User: What surface does this minibinder cover on its target, a hydrogenase maturation protease?

Target: MADIHDSEHEPAPAPVLVLGVGNILLSDEGVGIRVVEEIMKYHLPECVEVLDGGTSQLVIVDLIRGRKKVIVVDAIRSDGPPGTLYKFGVEDLQAVAGQLGSAHDLGVVEAIFFLGLTGEIPDDITFFGVEPASFEPSLDLTPAVAAALPRLTQLVMEAAGIEQ

Starting binder: GKSVKEIFEDLKDEMEEEYDELIEEAVENGESEEDVIEEMQEILEKFGSRVNKIIKKEPDPAKVRETYREELEEIIELHKDAIKEYERLRR

Modelled complex:
């Protein structure tokens, strides 16, 4: 009945995770989701998983746990001109945590903090972001963020090891 | 099963009901405008999360988002209309 291989092995998550977070109804707050959508048009190596993350700490903890590398993509307010691209690691997270303005950002920060308490933080966590112009309700990215989307996507794909 | 369009129509109905209940309660109780606007934003964020979940289950999420753009814009318009209705009634 059950295959002995299937019943004795738990599936391991792909070692590399690209996690886009945000809300597609709030203009630039959806940019992380838009990056995920663009990346999904390419052939993904078996070692790479690309997911749209929720905002729940518990869901995000489960998505991150066990990964060797996690790349988080989101809108990040850091006083740059709209469309400015950012890259930082978990070591910078405390310095930027007060500048992460959405509930989705707080969920990721809380998940990483939680995994730190249990010693389960992935070896490599990298954040890529773009300075938003607006979070007003709209399905469209603002012009500045839309113009930055191709470069942001390219940087994320390079970091994840996804061929173009 | 339900089509993506039918699912979005159901979401719109639920969202409208939540806005109607919030407005009725807010006007009846004399809640501050700042609190009511914040609660309306929270409703939009909740339904935005549900929209994301629906779209990511489809084989081509970007195509779904564009195919059902009118339905998604109607969801956004419900939020904007709810704010306008509350402002009209609070006087």
């Amino acid at each position: 009945m059950a295959d002995i291989h299937d019943s004795e092995h738990e599936p391991a998550p792909a070692p590399v995770l690209v996690l886009g977070v945000g809300n597609i109804l709030l203009s630039d707050e959806g940019v992380g989701i838009r990056v995920v959508e663009e990346i999904m048009k390419y052939h993904l190596p078996e070692c790479v998983e690309v997911l749209d993350g929720g905002t729940s700490q518990l869901v995000i903890v489960d998505l991150i746990r066990g990964r060797k590398k996690v790349i988080v993509v989101d809108a990040i307010r850091s006083d740059g001109p709209p469309g400015t691209l950012y890259k930082f690691g978990v070591e910078d997270l405390q310095a930027v945590a007060g500048q992460l303005g959405s509930a989705h950002d707080l969920g990721v920060v809380e998940a990483i903090f939680f995994l730190g308490l249990t010693g389960e933080i992935p070896d490599d966590i990298t954040f890529f972001g773009v300075e938003p112009a607006s979070f007003e309700p709209s399905l469209d990215l603002t012009p500045a963020v839309a113009a930055a989307l191709p470069r942001l996507t390219q940087l994320v794909m390079e970091a994840a090891g996804i061929e173009q | 099963g339900k089509s993506v369009k039918e699912i979005f129509e159901d979401l719109k109905d639920e969202m409208e009901e939540e806005y109607d209940e919030l407005i009725e309660e807010a006007v009846e109780n004399g809640e501050s405008e700042e609190d009511v606007i914040e609660e309306m934003q929270e409703i939009l964020e909740k339904f935005g999360s549900r929209v994301n979940k629906i779209i990511k289950k489809e084989p081509d999420p970007a195509k779904v988002r564009e195919t059902y753009r009118e339905e998604l814009e109607e969801i956004i318009e419900l939020h904007k209309d709810a704010i306008k209705e509350y402002e009209r009634l609070r006087r």

Advisor: The binder's second and third helices cover a patch made mostly of loops. Target residues I24, L25, L26, P137 and L139 offer nonpolar surface, bordered by the charged R34, E37, D52 and D140. All structures and outcomes here are computed by a prediction model, so real binding may differ.

User: What does R65→F + I83→V do to the binder?

Advisor: It ranks worse than the start. In the third helix, R65 forms a salt bridge with target E37, despite lying near the like-charged R34. Phenylalanine packs against both, plus I24 and L139, but cannot pair charges, which may explain the decline. Position 83 has no steady target contact either way, though its change could also contribute.

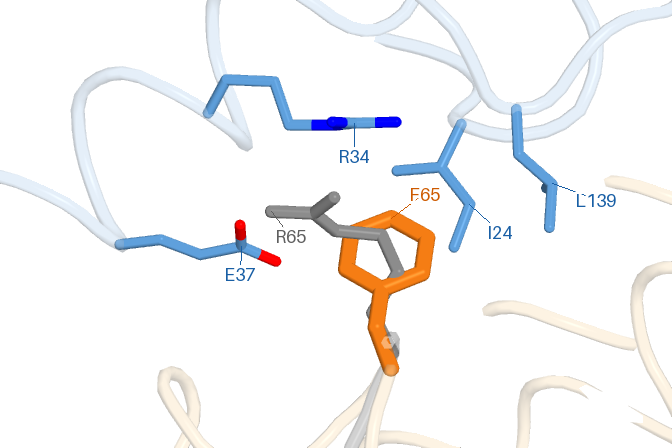
R65→F beside target I24, R34, E37 and L139, with the old side chain gray, the new one orange and target residues blue. Throughout, dashed lines are the polar contacts of just the one model drawn; some don't hold up in repeat predictions, and the text doesn't count them.

User: What about V51→D + I76→W?

Advisor: That design ranks far worse, and the model cannot place it with confidence. Originally, V51 in the second helix rests on target I24, while I76 in the third nestles against L25, P137, S138 and L139. A charge beside nonpolar surface or an oversized ring could each be disruptive.

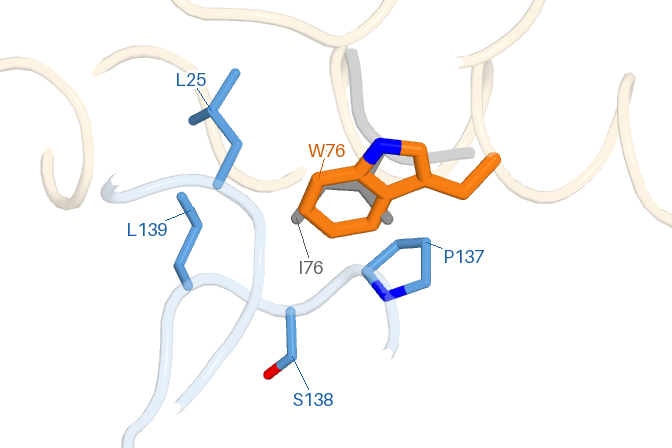
I76→W with target L25, P137, S138 and L139.

User: And P61→R + R65→Y?

Advisor: Predicted binding is much weaker. P61, in the third helix, only grazes target E37, whereas arginine there reaches D52. Y65 lies against I24 and R34 without the E37 salt bridge. That loss is again a suspect, as is replacing a rigid proline.

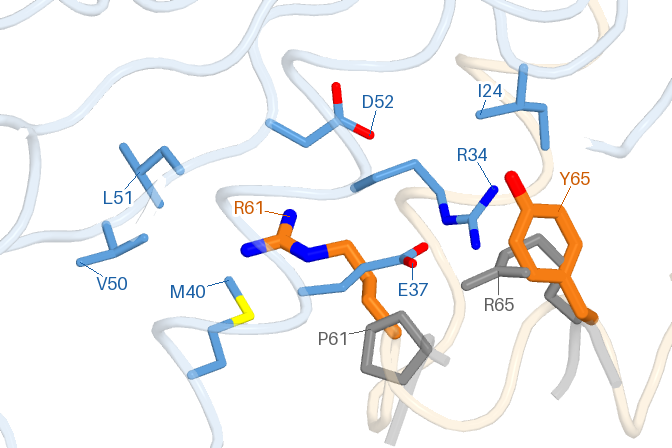
P61→R + R65→Y, with target residues including I24, R34, E37 and D52.

User: How does I54→V fare?

Advisor: It ranks better and becomes the best design so far, so later changes build on it. Neither side chain at this second-helix position steadily touches the target, leaving the gain unexplained by contacts. Removing a carbon may adjust the binder's own packing.

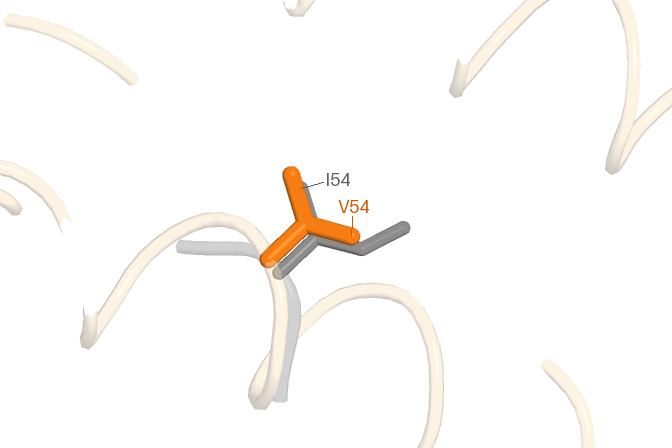
I54→V, with no target residue near enough to draw.

User: What happens with E45→D + A62→S?

Advisor: The pair is predicted to be neutral and is not kept. E45, in the second helix, only brushes target N23, L26 and H104, while the shorter aspartate hydrogen-bonds to N23. In the third helix, serine loses alanine's contact with E37. Gains and losses may cancel, or each may matter little.

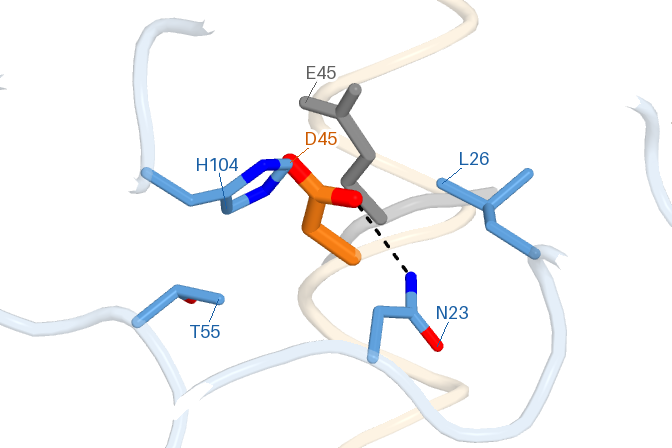
E45→D near target N23, L26, T55 and H104.

User: What about R65→W alone?

Advisor: It is expected to reduce affinity sharply. Tryptophan covers target I24, R34, E37 and L139 and even hydrogen-bonds to E37, but the salt bridge disappears, as does binder A62's contact with E37. This single change shows that R65 matters, and suggests that broader packing cannot replace its charge.

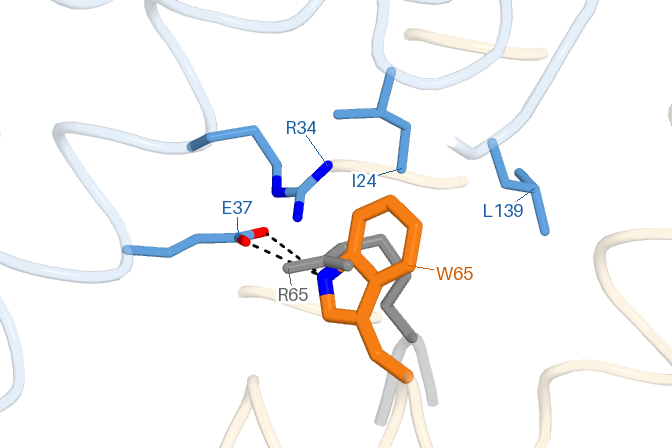
R65→W among target I24, R34, E37 and L139.

User: And R65→Y + I76→V?

Advisor: This ranks far below the best design so far. Y65 hardly reaches target R34, E37 or L139. The smaller V76 retains L25, P137 and L139 but loses S138. Binder K80 gains a hydrogen bond to the P137 backbone, apparently too little to offset the lost salt bridge and thinner packing.

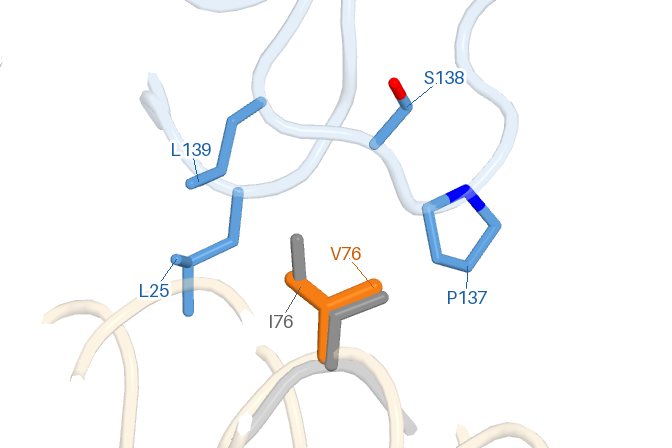
I76→V against target L25, P137, S138 and L139.

User: What does swapping charges with E45→R + R69→E do?

Advisor: It is predicted to weaken binding. R45 gains a salt bridge with target E29 and packs against L26. However, R69 in the third helix gives up its salt bridge with D140 and most of its contact with L139. Glutamate suits that acidic neighborhood poorly, which plausibly outweighs the new pairing.

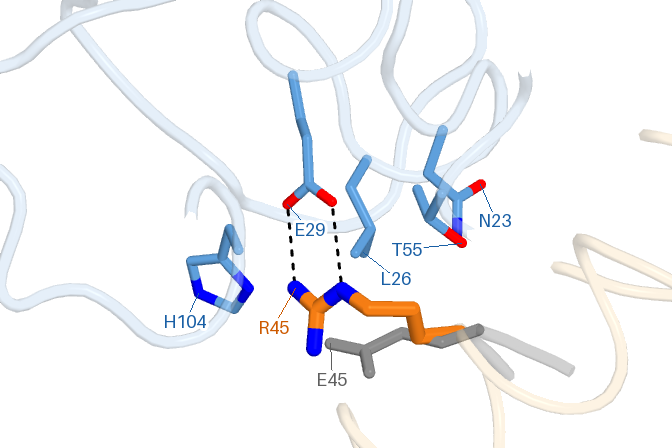
E45→R near target N23, L26, E29, T55 and H104.

User: How about I55→L?

Advisor: The ranking is essentially unchanged, so I55 stays. Both isomers only skim target I24 from the second helix. Binder V51 gains contact with I24, without evident benefit.

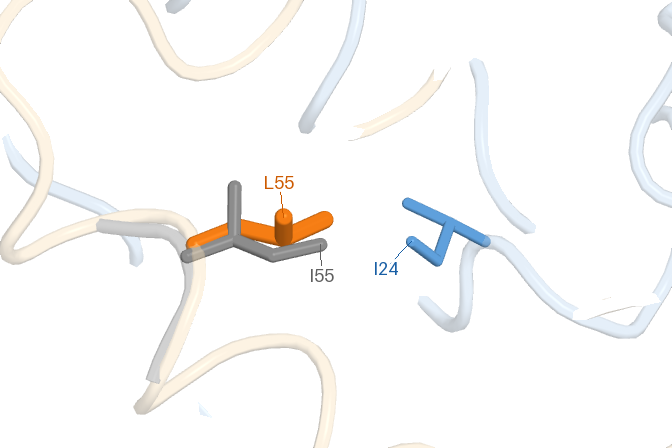
I55→L beside target I24.

User: What comes of E45→Y + A62→S?

Advisor: The combination is predicted to be deleterious. Tyrosine leans on target H104, but S62 loses E37 and binder N52 slips off I24. Since A62→S also appears in the neutral pair with aspartate, the bulky ring is the likelier cause.

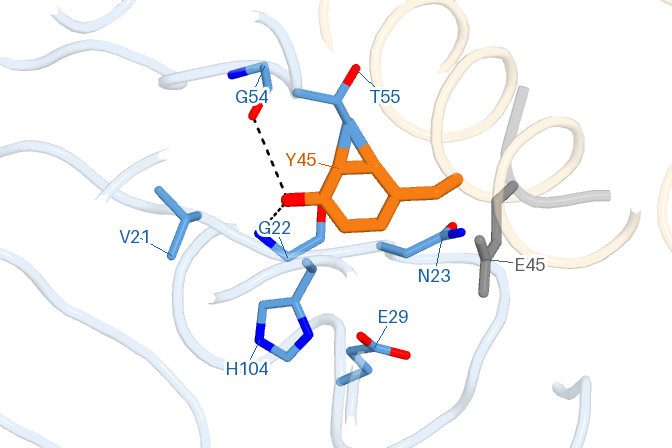
E45→Y, with target residues including N23, E29, T55 and H104.

User: And P61→V + I76→L?

Advisor: Predicted binding is far weaker. In the best design so far, P61 rests against target E37. Valine scarcely touches it, and binder A62 loses it too. L76 keeps all of isoleucine's partners, so the contacts explain little there. Leucine's different branching or the loss of proline's rigidity could be responsible.

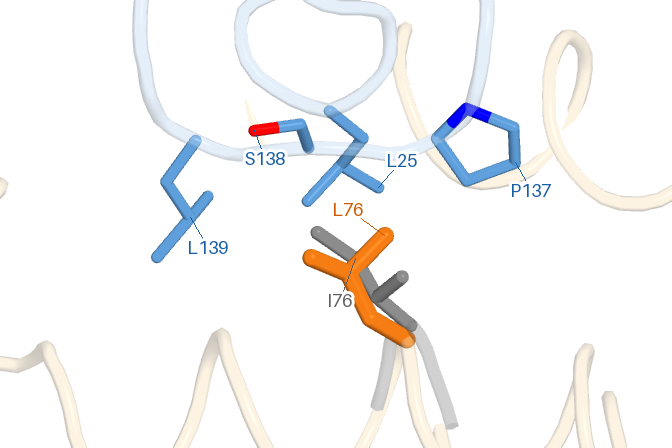
I76→L with target L25, P137, S138 and L139.

User: What about L72→F + I76→H?

Advisor: It ranks much worse. In the third helix, L72 touches target L139, and phenylalanine adds L25. H76 still meets P137, S138 and L139, but trades packing on L25 for a hydrogen bond to its backbone. A polar ring may suit this greasy spot badly, or the two rings may crowd it.

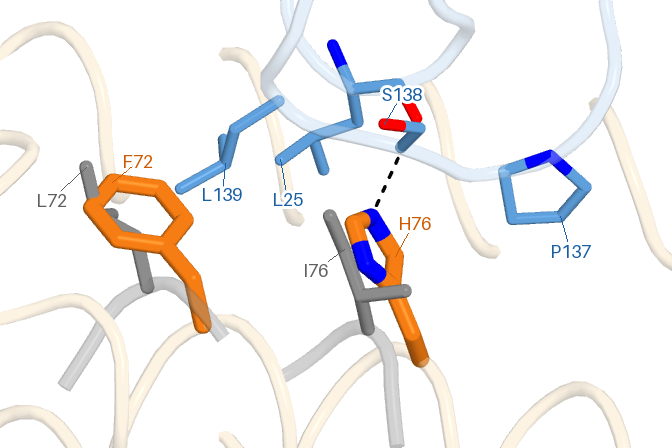
L72→F + I76→H against target L25, P137, S138 and L139.

User: How does L44→S + E45→Q turn out?

Advisor: It is expected to reduce affinity. L44, in the second helix, covers target L26 and P137. Serine gives up both and hydrogen-bonds to N23, while Q45 packs against N23 and T55. The new polar contacts probably fail to repay the lost nonpolar burial.

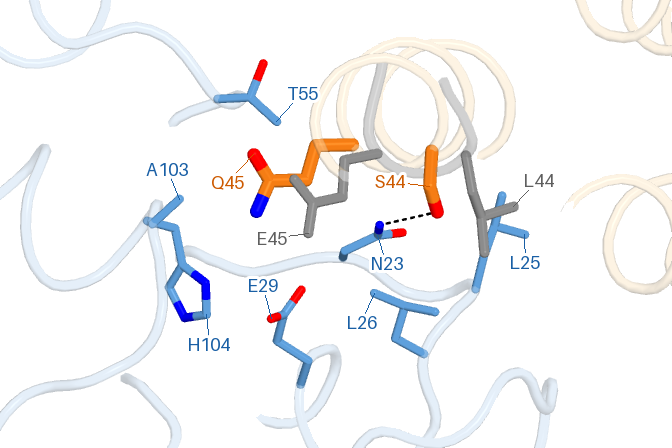
L44→S + E45→Q, with target residues including N23, L25, L26 and T55.

User: And L44→Y + N52→Q?

Advisor: This is predicted to strengthen binding and becomes the best design so far. Tyrosine keeps target L26 and P137, adds packing on L25 and hydrogen-bonds to its backbone. Further along the second helix, N52 rests on I24. The longer glutamine retains that contact and hydrogen-bonds to D52 and to the backbones of G22 and I24. Both changes appear to add polar bonds while preserving packing, though their contributions cannot be separated.

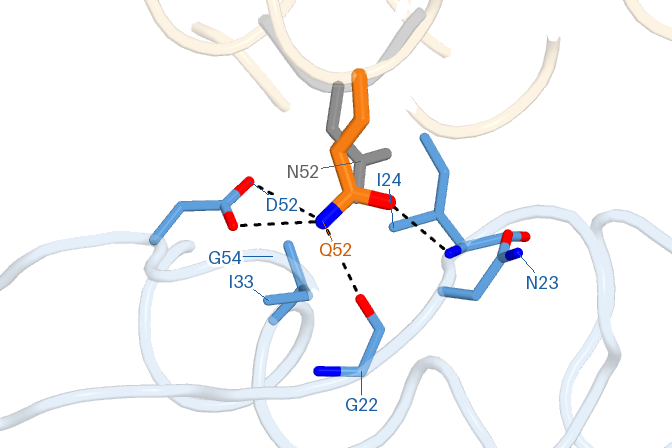
N52→Q among target G22, N23, I24, I33, D52 and G54.

User: What does K56→T + R65→N do on that background?

Advisor: Predicted binding becomes much weaker. From the second helix, K56 packs against target D52 and hydrogen-bonds to its backbone, whereas threonine hardly reaches it. N65 has no steady target contact, so the E37 salt bridge is gone. Both replacements seem too short for their partners.

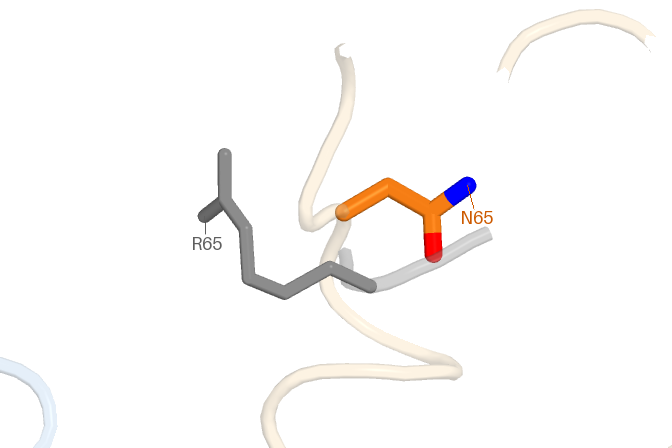
R65→N, with the old binder overlaid on the new pose and no target residue near enough to draw.

User: Which design is best overall?

Advisor: The one carrying L44→Y + N52→Q + I54→V. It ranks far better than the start, and its predicted interface is confident.

Final binder: GKSVKEIFEDLKDEMEEEYDELIEEAVENGESEEDVIEEMQEIYEKFGSRVQKVIKKEPDPAKVRETYREELEEIIELHKDAIKEYERLRR

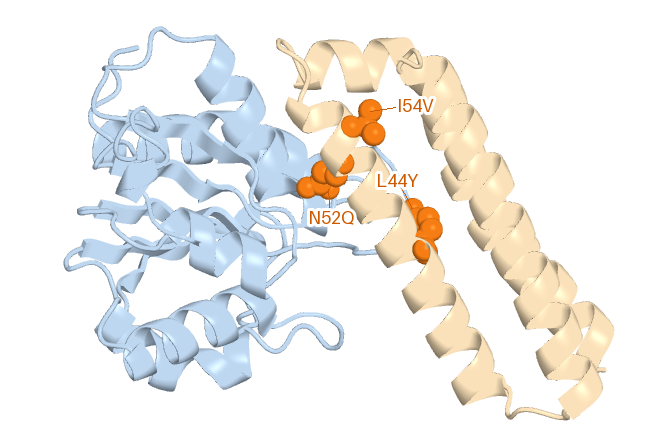
The final complex, with the target pale blue, the binder pale orange and side chains that differ from the start as orange spheres.

User: So what does this target want from a binder?

Advisor: The predictions favor nonpolar packing over target L25, L26, P137 and L139, supplied by binder Y44, L72 and I76. They also favor hydrogen bonds to exposed loop backbone from Y44 and Q52, and long, positive side chains around the edge: R65 for target E37, R69 for D140 and K56 for D52. Valine is preferred to isoleucine at binder position 54, away from the interface.

The clearest thing to avoid is replacing R65 with an uncharged residue, even one that packs more widely. Every design altering I76 or P61 also ranks far worse, although each carries a second change. With the same caveat, the predictions disfavor serine at 44, tyrosine at 45, and acidic residues at 51 and 69.